# Tuning a minibinder against a Streptomyces HNH protein

The target is an HNH endonuclease signature motif containing protein from Streptomyces: MERWQQHLSPQPDGCIHWTGCTEPYGYGAFSQGGKQRPAHRVAYEMFVGPIPDGAHIDHVCHNRDLTCQGGNTCMHRRCVNPEHLEPVTILENLRRSPLVPYGAPPREACPQGHALTEDNTYIHPSDGTRKCRKCIRDRHRAAYAPKPPKPPRDTCHRGHPLSGENVYHHAGRRACRECRRINARERYWRSRQ

The starting design is a 63-residue minibinder: GLSPNEKAKKYYNKLAKAKSKEEALDILEEMMKESADIEEDELVYNEIKDLFRRNKDHRFFFF

The two are predicted to dock like this:
Amino acid sequence: MERWQQHLSPQPDGCIHWTGCTEPYGYGAFSQGGKQRPAHRVAYEMFVGPIPDGAHIDHVCHNRDLTCQGGNTCMHRRCVNPEHLEPVTILENLRRSPLVPYGAPPREACPQGHALTEDNTYIHPSDGTRKCRKCIRDRHRAAYAPKPPKPPRDTCHRGHPLSGENVYHHAGRRACRECRRINARERYWRSRQ
Amino acid sequence: GLSPNEKAKKYYNKLAKAKSKEEALDILEEMMKESADIEEDELVYNEIKDLFRRNKDHRFFFF
């Protein structure tokens, strides 16, 4: 309990943000019985009750905030307020979702505000997602722009320090232990099929 | 196998083409059969919801 309580940051909107460790997708992590567990699942079990088989714990605060774009930086993912947590199955969650008629108009703009006209929309051939050509060109231009000389690198490409306990040697080069952990977790999820 | 983000994009695109809620439910059942891990399914499904939101695709509005 004391280890739990020191990681709580109440917010004006009623959320309680987890300030402890997070996993790579932005959810809080709490070590319990020698195992890392999702903090929001621990919060539900601790203050509400057992989680039904096959249920995940949904963040109703995320669902209510229609301005939130979600993703790994979404702070709702770190909310551990039991009043903001609801056990649902994925199928039940979709059943509650309103379905608009097939053929509804496509979105008019990308997340950066660029119009998704026919000449600005790229359909990625591998997954069919709609992409903004302007955003693609901007990222491509930035990647090829001449850059000032960089100082010697003290961090990996994700920004983790290449020093202390985080550095190890692989194939004669310094490598980032945190990146290895992230990559290994992603490979683990892929291999569970 | 696919990473959670890659899996989310795959199933987002399938869901975006679904013609009925019943078809969408079948697609999600297919997704969950590929994994025996509720925590992975949760990650994938939450990213799918975020993809619908980021693309302002109002065919499904998740609560």

Binder helix 3 lies along a stretch of the target that mixes aromatic rings (Tyr25, Tyr27, His56), charges (Asp58, Arg77) and exposed loop backbone. Helix 2 covers a hydrophobic patch formed by target Ile90, Leu91 and Leu94.

All structures and effects on binding here are computed predictions, not measurements. Each mutant is made from the current lead, the best binder so far, and compared with it.

## 1. E42Q

Problem: Binder Glu42 hydrogen-bonds to target His40 and rests against His56. What happens when E42Q removes its charge?

Solution: The modelled interaction is about the same, so the starting design stays. Gln42 keeps both contacts and adds a hydrogen bond to the backbone of target Ile57, suggesting that the charge is dispensable in this pose.

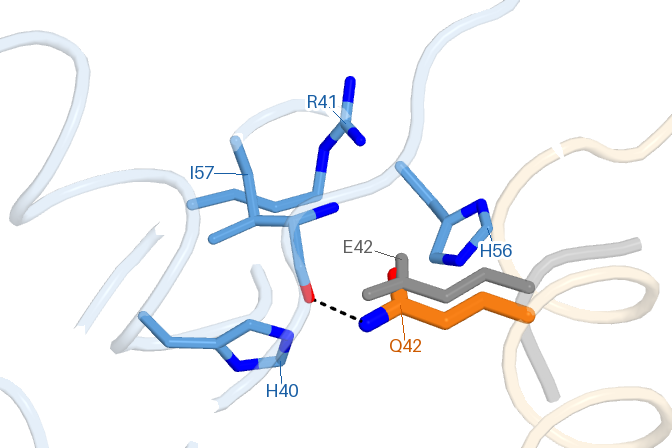
E42Q, with the old side chain gray, the new one orange, and target His40, Arg41, His56 and Ile57 blue. Dashes in these pictures mark polar contacts in a single prediction; the description keeps to bonds found in a majority of the models.

## 2. L2K

Problem: Binder Leu2, in the opening loop, has no lasting target contact. Does L2K matter?

Solution: The prediction hardly moves, and Leu2 is retained. Lys2 finds no steady partner either.

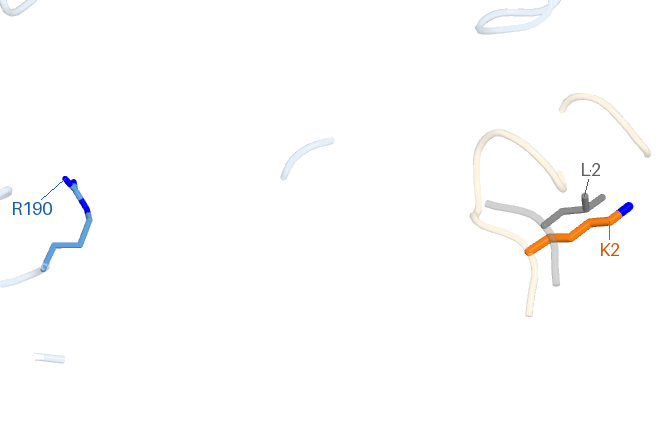
L2K, shown with target Arg190.

## 3. N5Y and F62E

Problem: Binder Asn5 in helix 1 lies against target Tyr25, and binder Phe62 in helix 4 against target Leu94. How do N5Y and F62E fare together?

Solution: This mutant comes out ahead in the prediction and becomes the current lead. Tyr5 contacts target Tyr25 and Arg158, and its backbone hydrogen-bonds to Tyr25, while Glu62 only grazes target Pro98. The pose shifts, and binder Asp41 gains a hydrogen bond to target His56. The new ring may supply useful surface, but neither mutation can be credited alone.

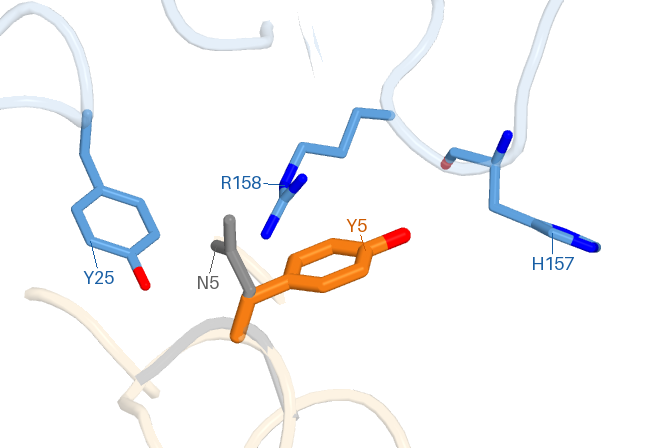
N5Y with target Tyr25, His157 and Arg158, the old binder laid onto the new pose.

## 4. E47D

Problem: Binder Glu47 in helix 3 leans on target Tyr25 and forms a salt bridge with Arg77. What does shortening it with E47D do?

Solution: The modelled interaction gets much weaker, and Glu47 stays. The mutant cannot be placed reliably, so its contacts are unknown. Since the charge is unchanged, reach probably matters.

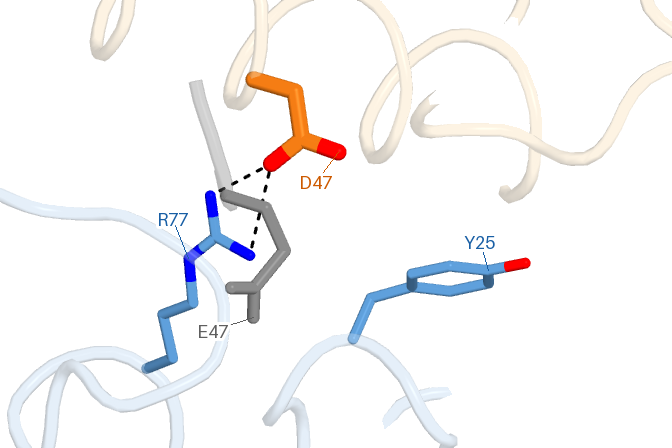
E47D, shown with target Tyr25 and Arg77.

## 5. L43I

Problem: Binder Leu43 in helix 3 sits against target Tyr25 and Tyr27. What follows when L43I moves its branch point?

Solution: The modelled interaction gets stronger, and L43I is carried forward. Ile43 touches the same rings, while binder Leu28 regains contact with target Leu94 and binder Lys21 loses a hydrogen bond to that residue's backbone. A better fit is plausible, though the contacts do not establish it.

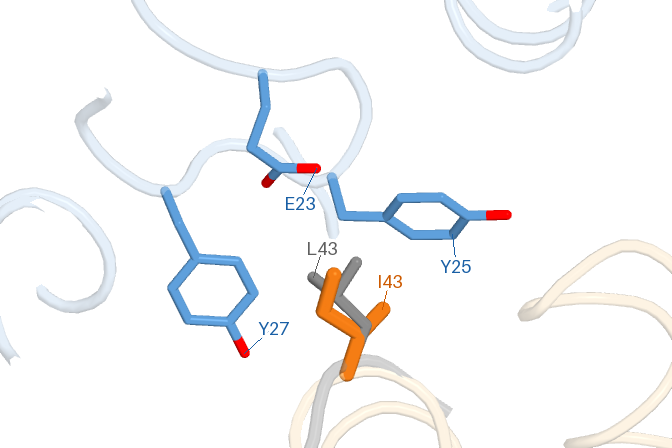
L43I, shown with target Glu23, Tyr25 and Tyr27.

## 6. M32Q

Problem: Binder Met32 in helix 2 contacts target Ile90. How does the more polar M32Q compare?

Solution: It comes out ahead in the prediction and joins the current lead. Gln32 still contacts target Ile90, so the contacts leave the gain unexplained. Perhaps an amide suits a partly exposed position.

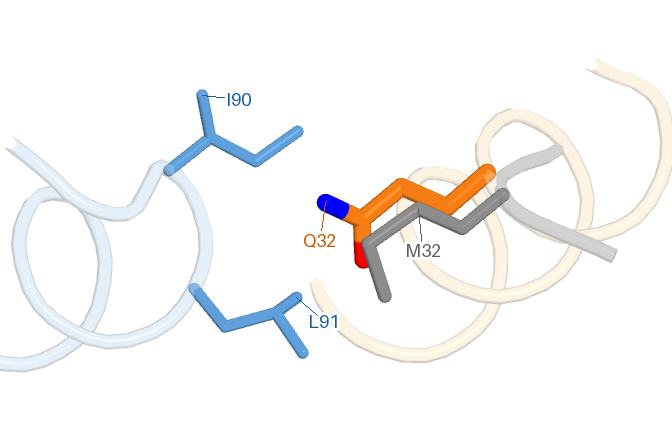
M32Q, shown with target Ile90 and Leu91.

## 7. M31D

Problem: Neighbouring binder Met31 only brushes target Ile90. What is the effect of M31D?

Solution: The mutant falls behind in the prediction and is dropped. Asp31 has no steady target contact, although binder Glu39 gains a salt bridge with target Arg37. So little contact is lost that the cause may be internal, as aspartate is a poor helix former.

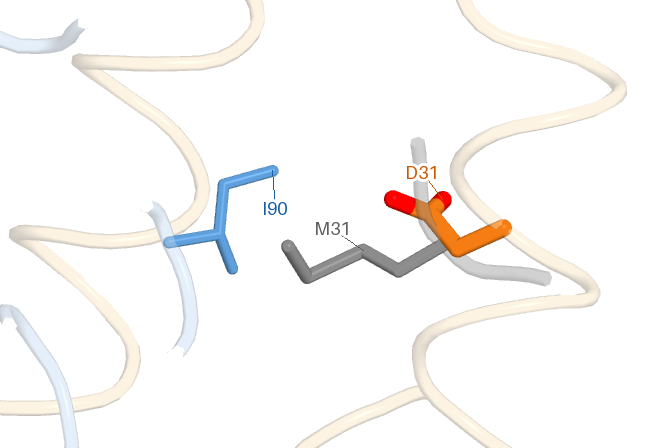
M31D, shown with target Ile90.

## 8. R54W

Problem: Binder Arg54 in helix 3 lies along target Gln69 and hydrogen-bonds to its backbone. How does R54W fare?

Solution: A far weaker modelled interaction results, so Arg54 remains. Trp54 scarcely reaches target Gln69, and the hydrogen bond is gone. A rigid ring probably cannot position a donor as flexible arginine does.

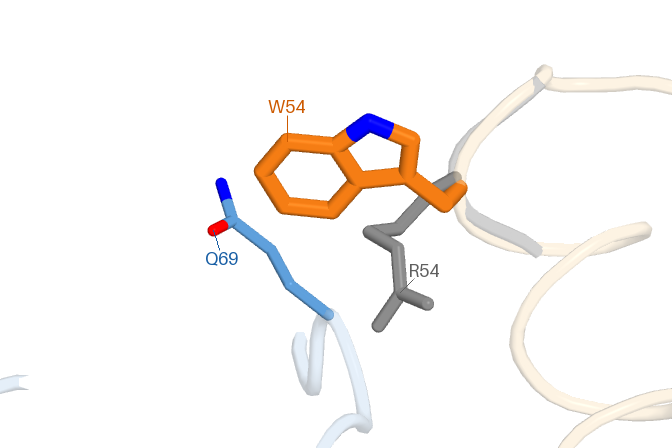
R54W with target Gln69, the old binder laid onto the new pose.

## 9. R53K

Problem: Binder Arg53 in helix 3 hydrogen-bonds to the backbone of target His62, Asp65 and Cys68. What does R53K change?

Solution: The two finish about level in the prediction, and Arg53 is kept. Lys53 loses the bond to target His62, keeps the others and touches Leu66. Either long, positive donor seems to suit this loop.

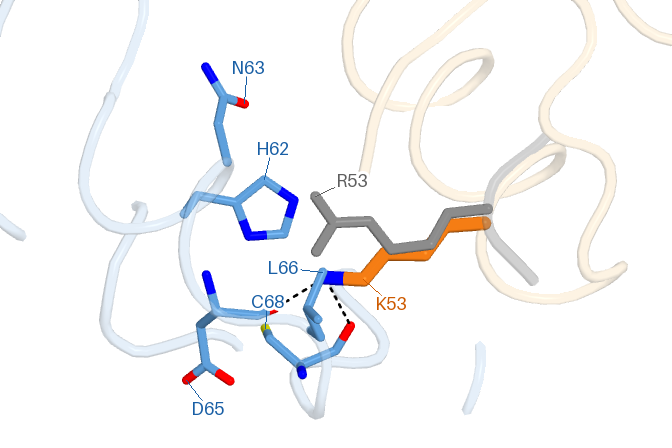
R53K, shown with target His62, Asp65, Leu66 and Cys68.

## 10. E39D and H58Y

Problem: Binder Glu39 in helix 3 touches target Pro38, and binder His58 in helix 4 touches target Arg107. What comes of E39D with H58Y?

Solution: The modelled interaction is essentially unchanged, and neither mutation is kept. Asp39 holds on to target Pro38 and adds a salt bridge with Arg41, while Tyr58 has no steady partner. The changes may cancel, or both may be minor.

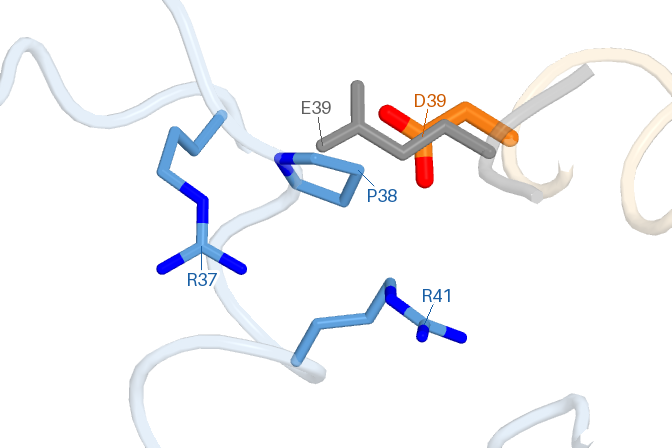
E39D, shown with target Arg37, Pro38 and Arg41.

## 11. S3D and I38Y

Problem: Binder loop residue Ser3 grazes target Tyr25 and Glu186, while binder Ile38 in helix 3 nestles against target Gly54, Ala55 and His56. What do S3D and I38Y do together?

Solution: This mutant comes out far behind in the prediction and is set aside. No reliable pose emerges. Tyrosine may be too bulky so near the target backbone, but S3D could also contribute.

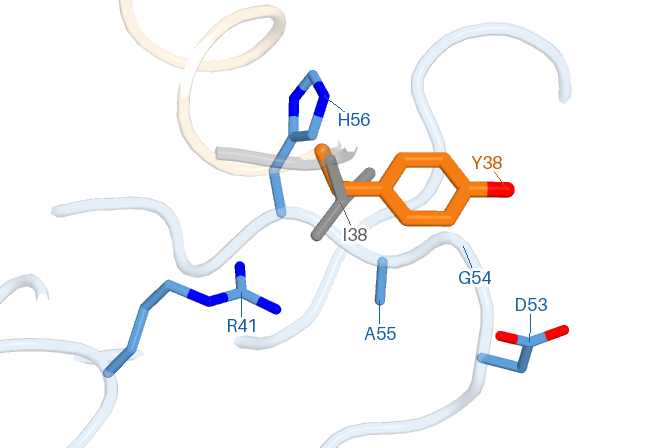
I38Y with target Gly54, Ala55 and His56, the mutant laid onto the earlier design's pose.

## 12. K19V and I38H

Problem: Binder loop residue Lys19 lightly touches target Tyr102, and binder Ile38 covers target Gly54 through His56. How does K19V with I38H compare?

Solution: The modelled interaction gets weaker, so the current lead stands. The pose shifts, Val19 has no steady contact, and His38 meets only target Gly54. A flat, polar ring may fit less well than isoleucine, although its effect cannot be separated from that of K19V.

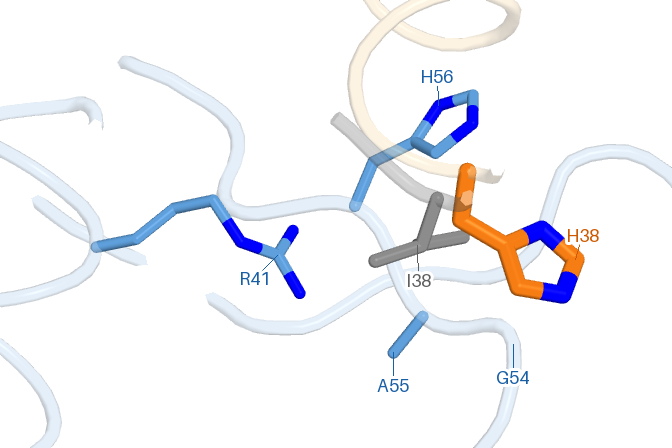
I38H, shown with target Arg41, Gly54, Ala55 and His56.

## 13. S20D

Problem: Binder Ser20, in the loop before helix 2, skims target Tyr102. Does S20D make a difference?

Solution: There is little change in the prediction, and Ser20 stays. Asp20 makes no lasting contact, which suggests a peripheral position.

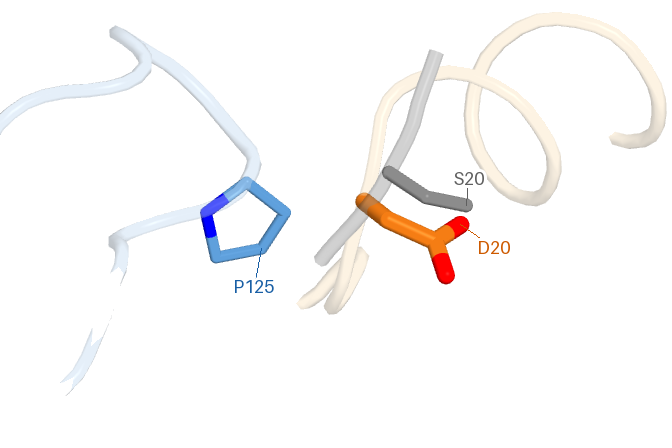
S20D, shown with target Pro125.

## 14. D50F

Problem: Binder Asp50 in helix 3 forms a salt bridge with target Arg77, touches Gly70, and hydrogen-bonds to His62 and the Gly71 backbone. What happens with D50F?

Solution: The modelled interaction becomes much weaker, and the mutation is discarded. Phe50 rests on target Gly70 and Gly71 but makes none of the polar bonds. New salt bridges elsewhere apparently cannot replace that network.

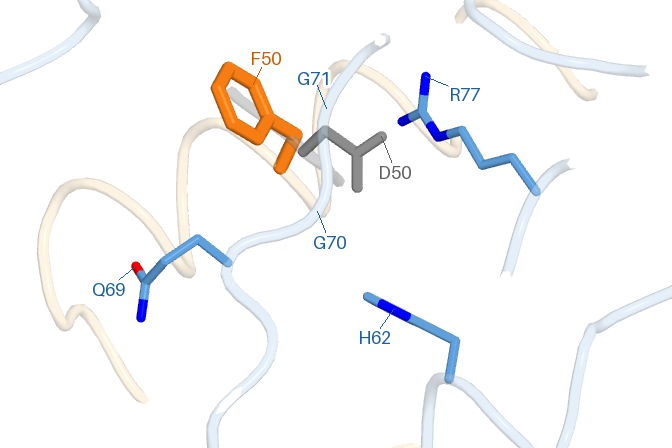
D50F, shown with target His62, Gly70, Gly71 and Arg77.

## 15. I38E

Problem: Binder Ile38 presents a nonpolar surface to target Gly54, Ala55 and His56. What does I38E do on its own?

Solution: It lands far behind in the prediction, so Ile38 remains. In a shifted pose, Glu38 forms a salt bridge with target Arg41 but sits near the like charge of target Asp53 and loses the original packing. Lost packing could also account for the other position 38 mutants, with repulsion a likely extra cost here.

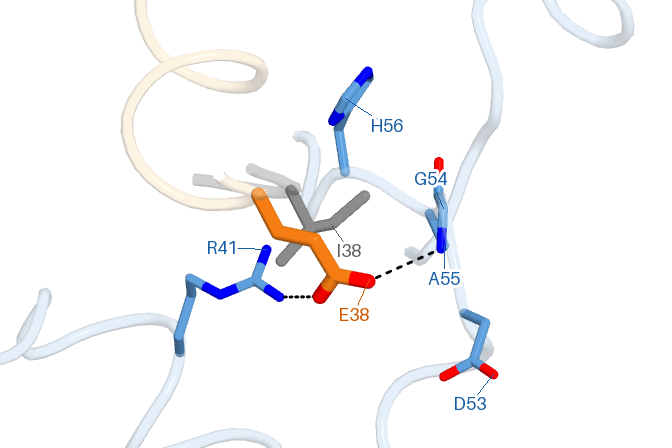
I38E, shown with target Arg41, Asp53, Gly54, Ala55 and His56.

## What the predictions favor

The best design carries N5Y, M32Q, L43I and F62E, and comes out far ahead of the start in the prediction, with a confidently modelled interface: GLSPYEKAKKYYNKLAKAKSKEEALDILEEMQKESADIEEDEIVYNEIKDLFRRNKDHRFFEF

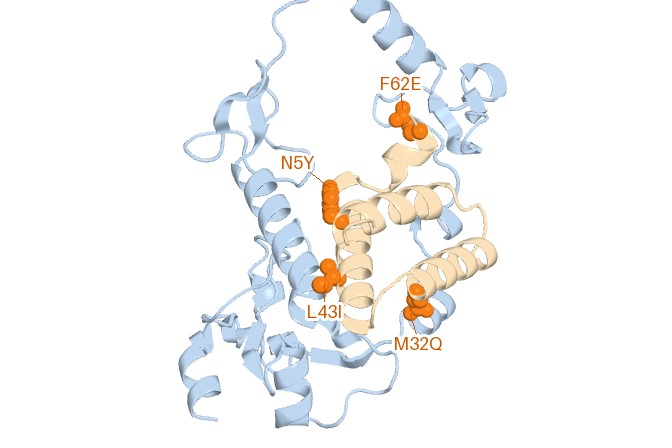
The final complex, with the target pale blue, the binder pale orange, and side chains that differ from the start as orange spheres.

Binder helix 3 carries most of the interface. The predictions favor a long acid at position 47 and aspartate at 50, both paired with target Arg77. They also favor flexible donors facing the target's loop backbone: arginine or lysine at 53 and arginine at 54. Isoleucine is preferred at 38, against target Gly54 through His56, and at 43, against target Tyr25 and Tyr27.

On binder helix 2, Leu25 and Leu28 cover the hydrophobic patch, and glutamine is favored over methionine at 32. Binder Tyr5 and Glu62 are supported only as a pair, while positions 2, 20 and 42 tolerate the mutations tried.

The predictions argue against shortening binder Glu47, replacing the polar bonds at 50 or 54 with aromatic bulk, and putting an acid at 31 or 38, even when a new salt bridge appears.